Reshaping a Nanobody Against a DUF7352 Protein

The target was a DUF7352 domain-containing protein from Listeriaceae, possibly one domain of a longer chain. Its site consisted mainly of beta strands bearing both hydrophobic and charged side chains.

Target sequence: MNWKIYKYELEIKDSQTIDVPAESVVLSIKNQHEKPVLYVLSDLDCERKGYIRIECRGTGHPCTGTEPFEIVETVLLDDGNLVFHFFTHRMPIPYRQSIS

Starting nanobody: QVQLQESGGGLVQAGGSLRLSCAASGRTEFLNLMGWFRQAPGKEREFVAAVIWSSGRIYNADSVKGRFTISRDNAKNTVSLQMNSLKPEDTAVYYCAAVVIDVEADESPLYWGQGTQVTVSS

Predicted structure:
């Protein structure tokens, strides 16, 4: 196995997908150089493929169609004048345990 | 720069338990994930468990599901791994790992501790 962190620039749109190795962990979405960037920890030796479904919504807008999701990140762009909420869901879903 | 220090390893009989801890120090303000990998003699390092720092979301490898529990300590920047029902095949050096995501940096390296030996005898 060979785990590394990858970055993927995202578009500002309601829905998109990013192809990744099946053995991947969604880390976060951050503002890097005024672009929303998805960070993913992936096993480069994994030949099976999966994808990450990403939904984006503005503040105060309905969140229909965003579930289920693993991570919600809010990204501020244009010095905070633009606020976007990103919902991510990796497929296939890795095992999850209750948060306690 | 982040430094990781593991503790809690040792020798235990099959069916027993151990609790590992890992403390992160240094530039930890952008800590995103902490977790555990392990490496048995003659094998590649494999993922065991991790927690996403902001959300508390937990990931476990299939081989340890139901036996190992990862948790965040109330102490800052500390993660623990409770290992129950230990088997001889769990024998390995256990490495703490951390991911730091700094949006001003071009790279987001994976940091490793020095490792702690866990030996499970039959």
């Amino acid at each position: 196995m060979n785990w590394k962190i990858y970055k993927y620039e995202l578009e500002i749109k309601d829905s998109q997908t990013i192809d990744v190795p099946a053995e991947s962990v969604v880390l976060s979405i951050k503002n890097q150089h005024e672009k929303p960037v998805l960070y993913v920890l992936s096993d480069l030796d994994c030949e099976r493929k999966g994808y990450i479904r990403i939904e984006c919504r503005g503040t105060g807008h309905p969140c229909t169609g965003t579930e289920p999701f693993e991570i919600v990140e809010t990204v501020l762009l244009d010095d905070g004048n633009l606020v976007f909420h990103f919902f991510t869901h990796r497929m296939p879903i890795p095992y999850r345990q209750s948060i306690s | 720069q982040v430094q990781l220090q593991e503790s809690g390893g040792g020798l235990v009989q099959a069916g027993g338990s151990l609790r590992l801890s890992c403390a992160a120090s240094g530039r930890t303000e952008f800590l995103n994930l902490m977790g555990w990998f392990r490496q048995a003699p003659g094998k590649e390092r494999e993922f065991v468990a991790a927690v996403i720092w902001s959300s508390g979301r937990i990931y476990n490898a299939d081989s340890v599901k139901g036996r190992f529990t990862i948790s965040r300590d109330n102490a800052k920047n500390t993660v623990s791994l409770q290992m129950n029902s230990l088997k001889p095949e769990d024998t390995a050096v256990y490495y703490c790992a951390a991911v730091v995501i700094d949006v001003e940096a071009d790279e987001s390296p994976l940091y490793w501790g020095q490792g702690t030996q866990v030996t499970v005898s039959s």

All structures and binding outcomes here were predicted, and none was measured. Residues are numbered sequentially along each chain, without an antibody scheme. Every swap was made in the binder's running best, initially the starting nanobody.

When valine 103 was changed to tryptophan, predicted binding declined. In CDR3, Val103 had rested against target Lys30 and Asn31, its backbone hydrogen bonded to Gln32. The candidate could not be placed reliably, suggesting that the large indole suited this spot poorly.

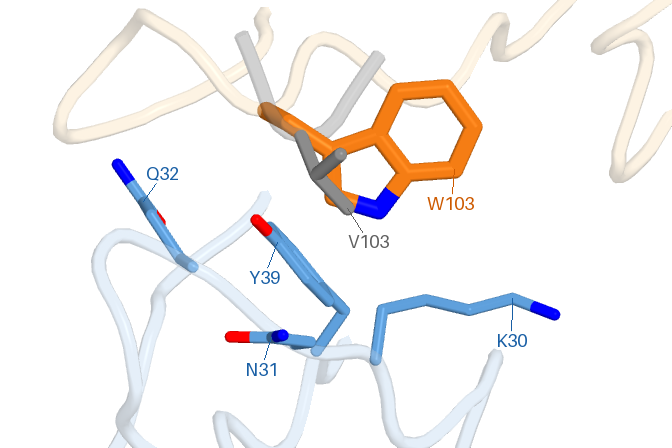
Valine 103 to tryptophan near target Lys30 and Gln32, with the old side chain gray, the new orange and target residues blue. The close-ups each come from a single predicted structure, whose polar contacts are dashed; only those that persist from model to model count as bonds in the text.

With arginine 57 to tyrosine and leucine 110 to serine, modelled engagement of the target waned. Arg57 in CDR2 had lain against target Glu70, while Leu110 in CDR3 grazed Trp3 and Ile5. No dependable complex emerged, and either swap could have been responsible.

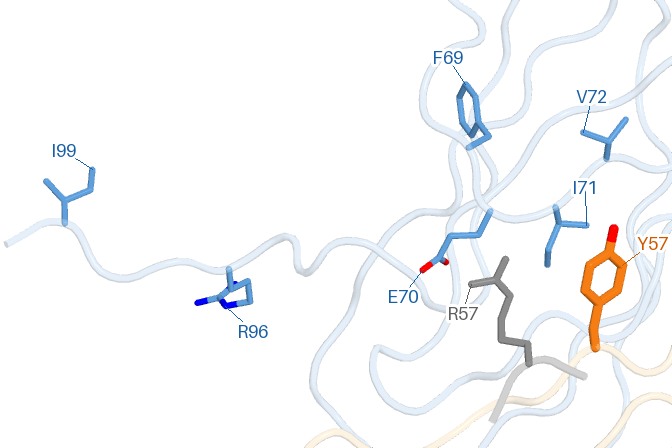
Arginine 57 to tyrosine near target Glu70 and Ile71.

Predicted affinity following asparagine 32 to glutamine and valine 103 to isoleucine decreased. Asn32 in CDR1 had hydrogen bonded to the backbone of target Leu27. Each swap added only one carbon, yet the placement became uncertain, hinting that at least one position was sensitive to size.

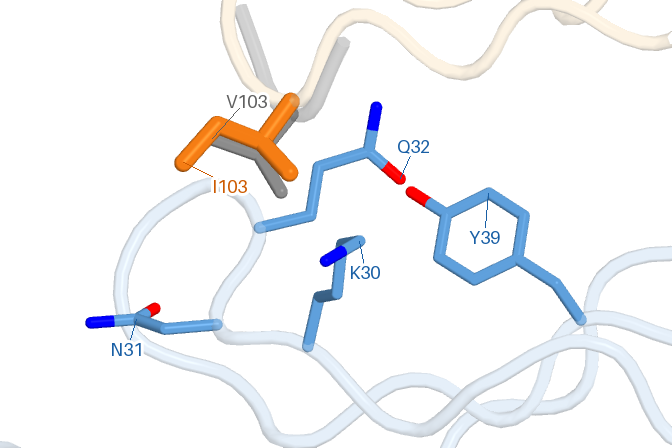
Valine 103 to isoleucine near target Lys30 and Gln32.

When phenylalanine 30 was changed to histidine, predicted binding held roughly steady. Neither side chain at this CDR1 position kept contact with the target. The binder shifted, gaining contact with target Met1 and Arg90 while its Asn32 left Leu27, and the swap was not retained.

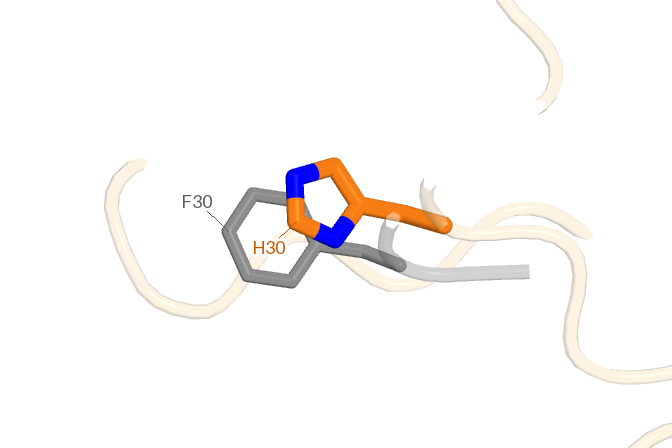
Phenylalanine 30 to histidine, with no target residue near enough to draw.

With arginine 57 to lysine and valine 103 to phenylalanine, computed engagement weakened. Lysine preserved the charge beside target Glu70, whereas phenylalanine put a ring where valine had met Lys30. Without a trustworthy complex, bulk at 103 was only a plausible cause.

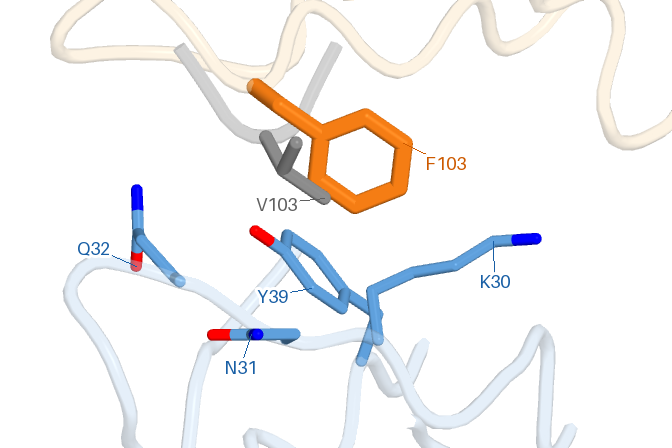
Valine 103 to phenylalanine, overlaid on the earlier pose, near target Lys30 and Gln32.

Expected affinity after isoleucine 101 to arginine and valine 103 to tyrosine fell. Ile101 in CDR3 had nestled against target Leu27 and Tyr39, hydrophobic company that might disfavor a charge. The new position of the binder was unresolved, and the two effects could not be separated.

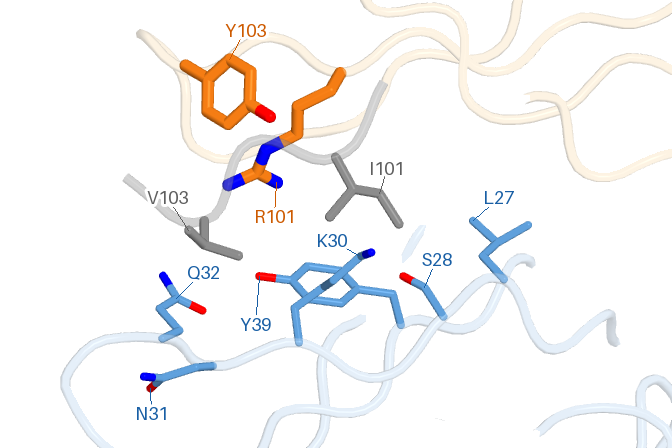
Isoleucine 101 to arginine and valine 103 to tyrosine near target Leu27, Lys30 and Tyr39.

When asparagine 32 to methionine and serine 54 to arginine were introduced, predicted binding declined. Methionine lacked the amide with which Asn32 could bond to target Leu27, and Ser54 in CDR2 had only brushed Glu73. No reliable arrangement showed whether arginine reached that acid.

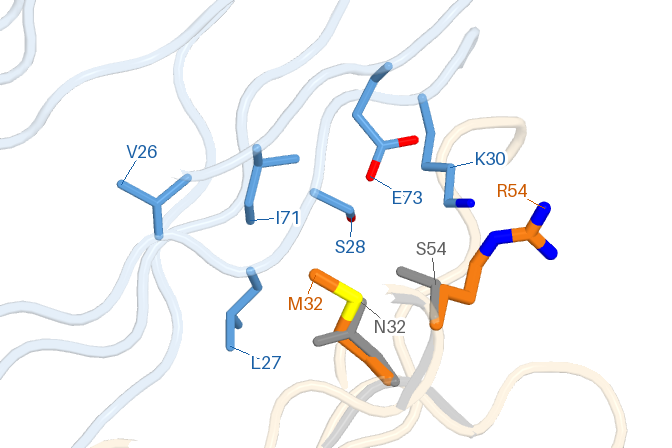
Asparagine 32 to methionine and serine 54 to arginine, overlaid on the earlier pose, near target Leu27 and Glu73.

With arginine 57 to threonine and serine 108 to alanine, modelled engagement intensified. Thr57 hydrogen bonded to the backbone of target Glu70. In CDR3, Ala108 kept serine's contact with target Ile5 and added Tyr39, neighbors likely to suit a methyl group. Binder Asp106 also gained a salt bridge to target Lys7. Both swaps entered the running best.

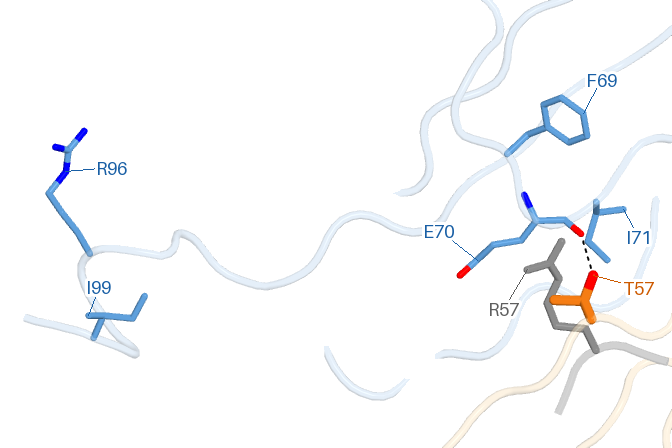
Arginine 57 to threonine near target Glu70 and Ile71.

Predicted affinity following asparagine 32 to phenylalanine and isoleucine 52 to leucine dropped sharply. The first removed an amide beside target Leu27, and the second moved the branch of a CDR2 side chain touching Leu27 and Ile71. No credible complex remained to distinguish them.

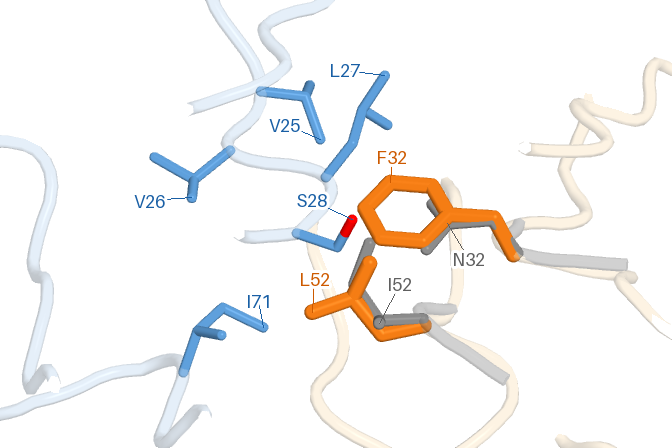
Asparagine 32 to phenylalanine and isoleucine 52 to leucine, overlaid on the earlier pose, near target Leu27 and Ile71.

When proline 109 was changed to asparagine, predicted binding improved, and the swap was kept. Both residues merely skimmed target Ile5. Binder Val99 gained contact with target Leu27, but Asn32 and Thr57 lost their hydrogen bonds to the target backbone. The contacts did not explain the gain, though removing proline may have relaxed CDR3.

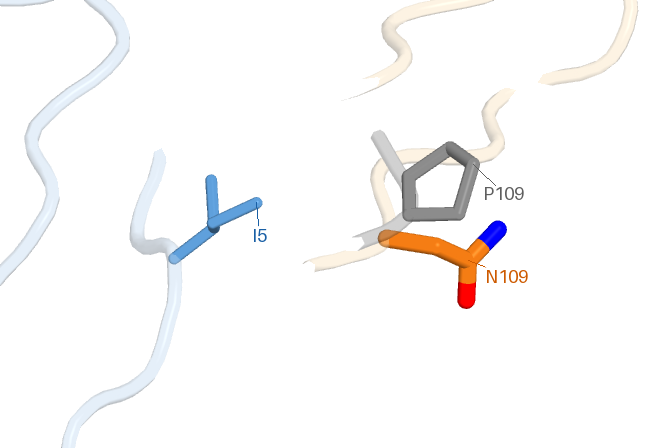
Proline 109 to asparagine near target Ile5.

With tyrosine 59 to leucine and valine 103 to tryptophan, computed engagement waned. Tyr59 in CDR2 had touched target Val25 and Ile71 and bonded to the Val26 backbone, whereas leucine met Arg90. In a shifted pose, Trp103 spread across target Ser28, Lys30 and Tyr39 but lost the backbone bond to Gln32. Broader contact apparently did not compensate.

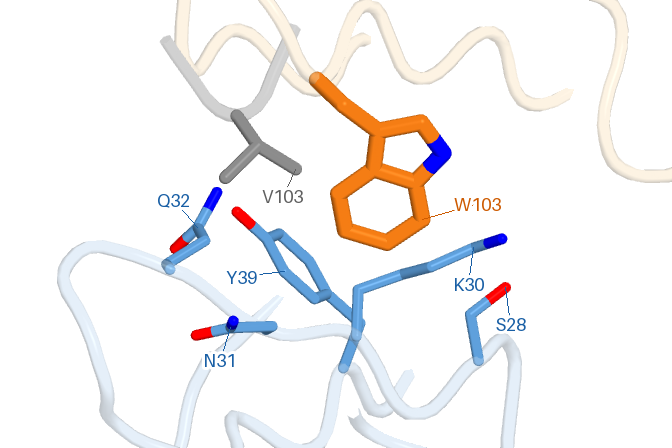
Valine 103 to tryptophan near target Ser28, Lys30 and Tyr39.

Expected affinity after leucine 33 to asparagine and threonine 57 to tyrosine increased. Asn33 in CDR1 retained leucine's contact with target Leu27 and added a hydrogen bond to its backbone. Thr57 had drifted out of steady contact, but tyrosine lay against target Glu70 and Ile71 and bonded to the Glu70 backbone. As the pose shifted, binder Asn32 bonded to target Leu27 and Lys30. The pair was carried forward, with credit undivided.

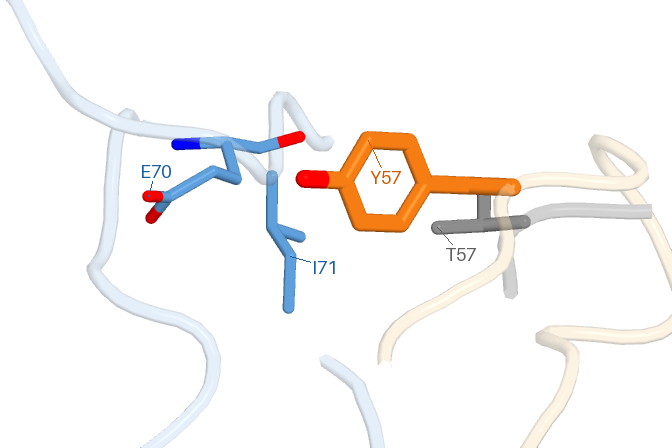
Threonine 57 to tyrosine near target Glu70 and Ile71.

When isoleucine 52 to glutamate and tyrosine 59 to alanine were introduced, predicted binding improved. Ile52 had by then only grazed the target. Glutamate formed a salt bridge with target Arg90 and a hydrogen bond with Ser28, despite the like charge of nearby Glu73. Ala59 gave up target Val25 and Val26 but still touched Arg90, perhaps leaving room for the new pairing. Both swaps were kept.

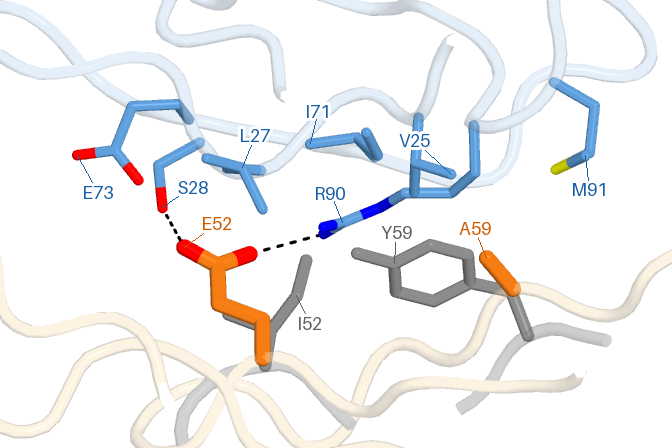
Isoleucine 52 to glutamate and tyrosine 59 to alanine near target Val25, Ser28, Glu73 and Arg90.

With glutamate 52 to glutamine and valine 103 to tryptophan, modelled engagement weakened. Neutral Gln52 traded its links to target Arg90 and Ser28 for hydrogen bonds to Glu73 and the Leu27 backbone. Trp103 held target Gln32 but lost Lys30. Since tryptophan had fared poorly alone, the cost of losing the charge remained uncertain.

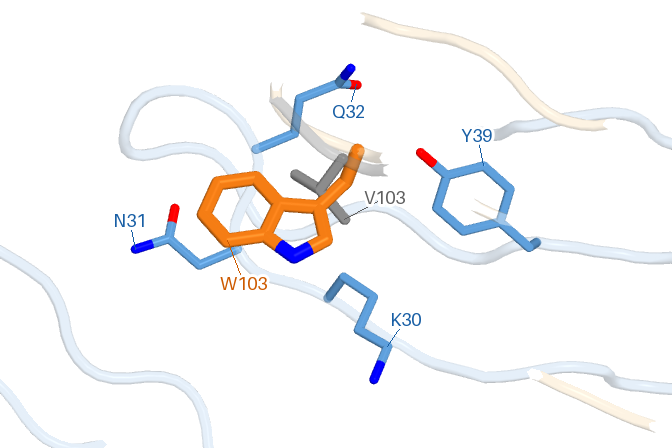
Valine 103 to tryptophan near target Lys30 and Gln32.

Predicted affinity following tyrosine 57 to phenylalanine was essentially maintained. The ring stayed against target Glu70, though it left Ile71, suggesting that the hydroxyl contributed little. The running best kept tyrosine.

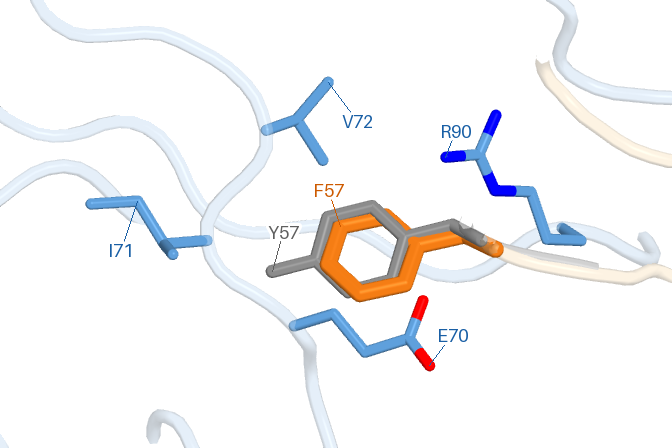
Tyrosine 57 to phenylalanine near target Glu70 and Ile71.

When glutamate 52 to aspartate and isoleucine 101 to histidine were introduced, predicted binding declined steeply, leaving no reliable pose. The shorter acid may have fallen short of target Arg90 and Ser28, or polar histidine may have disturbed isoleucine's contact with target Tyr39.

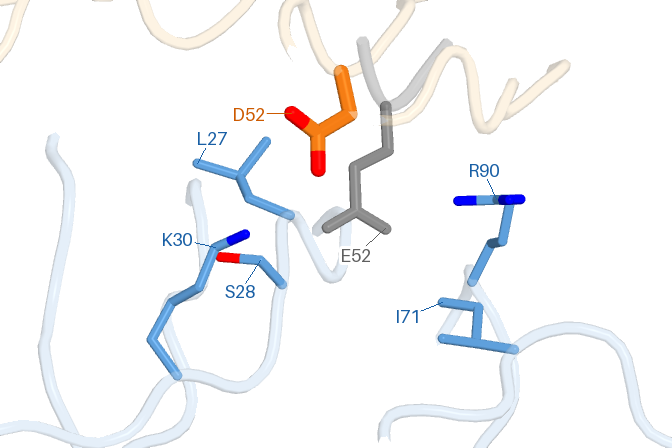
Glutamate 52 to aspartate near target Ser28 and Arg90.

With tyrosine 57 to phenylalanine and alanine 108 to arginine, computed engagement persisted about unchanged. Phe57 touched target Ile71 but not Glu70. Arg108 preserved contact with target Ile5 and Tyr39 and bonded to the Ile5 backbone. That gain was possibly offset by repulsion from target Lys7 and by binder Glu52 losing its bond to Ser28. Neither swap was retained.

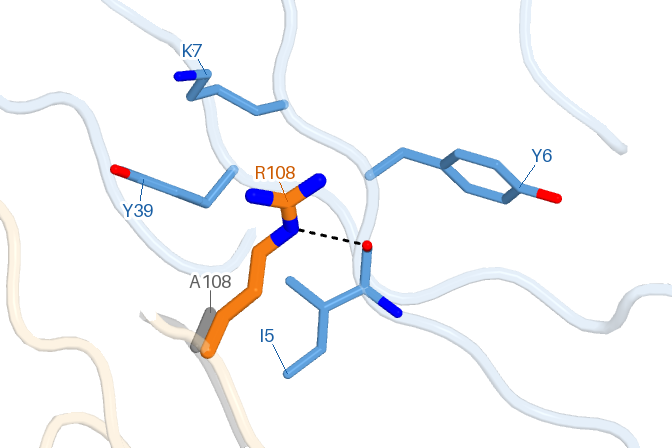
Alanine 108 to arginine near target Ile5, Lys7 and Tyr39.

Expected affinity after asparagine 33 to leucine and glutamate 52 to isoleucine decreased greatly. Both restored starting residues touched target Leu27, and Ile52 also met Arg90. However, the bonds to the Leu27 backbone and Ser28 vanished, as did the Arg90 salt bridge and binder Asn32's bond to Lys30. Hydrophobic contact seemed a poor substitute for this polar network.

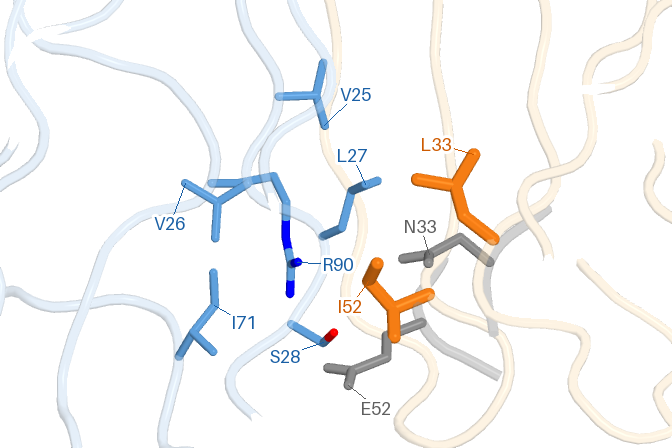
Asparagine 33 to leucine and glutamate 52 to isoleucine near target Leu27, Ser28 and Arg90.

The best design overall carried Asn33, Glu52, Tyr57, Ala59, Ala108 and Asn109. It had a confidently modelled interface and was predicted to bind far better than the start.

Final nanobody: QVQLQESGGGLVQAGGSLRLSCAASGRTEFLNNMGWFRQAPGKEREFVAAVEWSSGYIANADSVKGRFTISRDNAKNTVSLQMNSLKPEDTAVYYCAAVVIDVEADEANLYWGQGTQVTVSS

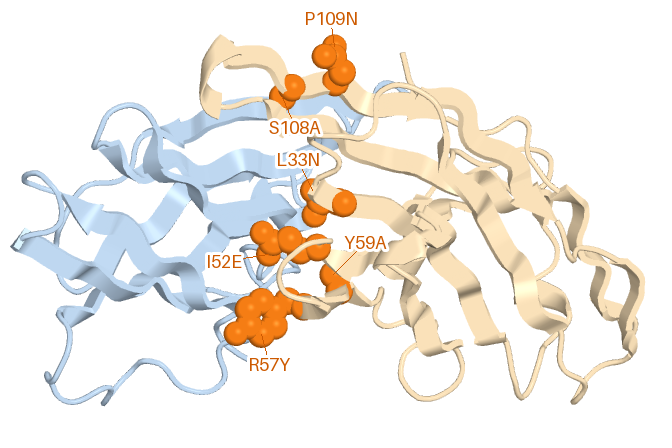
The final complex, with the target pale blue, the binder pale orange and side chains differing from the start as orange spheres.

The predictions favored a polar patch with hydrophobic support. Binder Asn32 and Asn33 offered hydrogen bonds to target Ser28, Lys30 and the Leu27 backbone, while binder Glu52 and Asp106 paired with target Arg90 and Lys7. Framework Phe37 and Phe47, with Leu110, covered target Trp3, and binder Val99, Ile101 and Ala108 met target Ile5, Leu27 and Tyr39. Position 57 accepted either tested aromatic ring, 59 could be small, and 109 favored asparagine over proline.

The clearest thing to avoid was tryptophan at 103, where no candidate with a residue larger than valine advanced. The predictions also disfavored making 33 and 52 hydrophobic together. Replacing Asn32, Ile101 or Glu52 looked risky, although those swaps were only tested alongside others.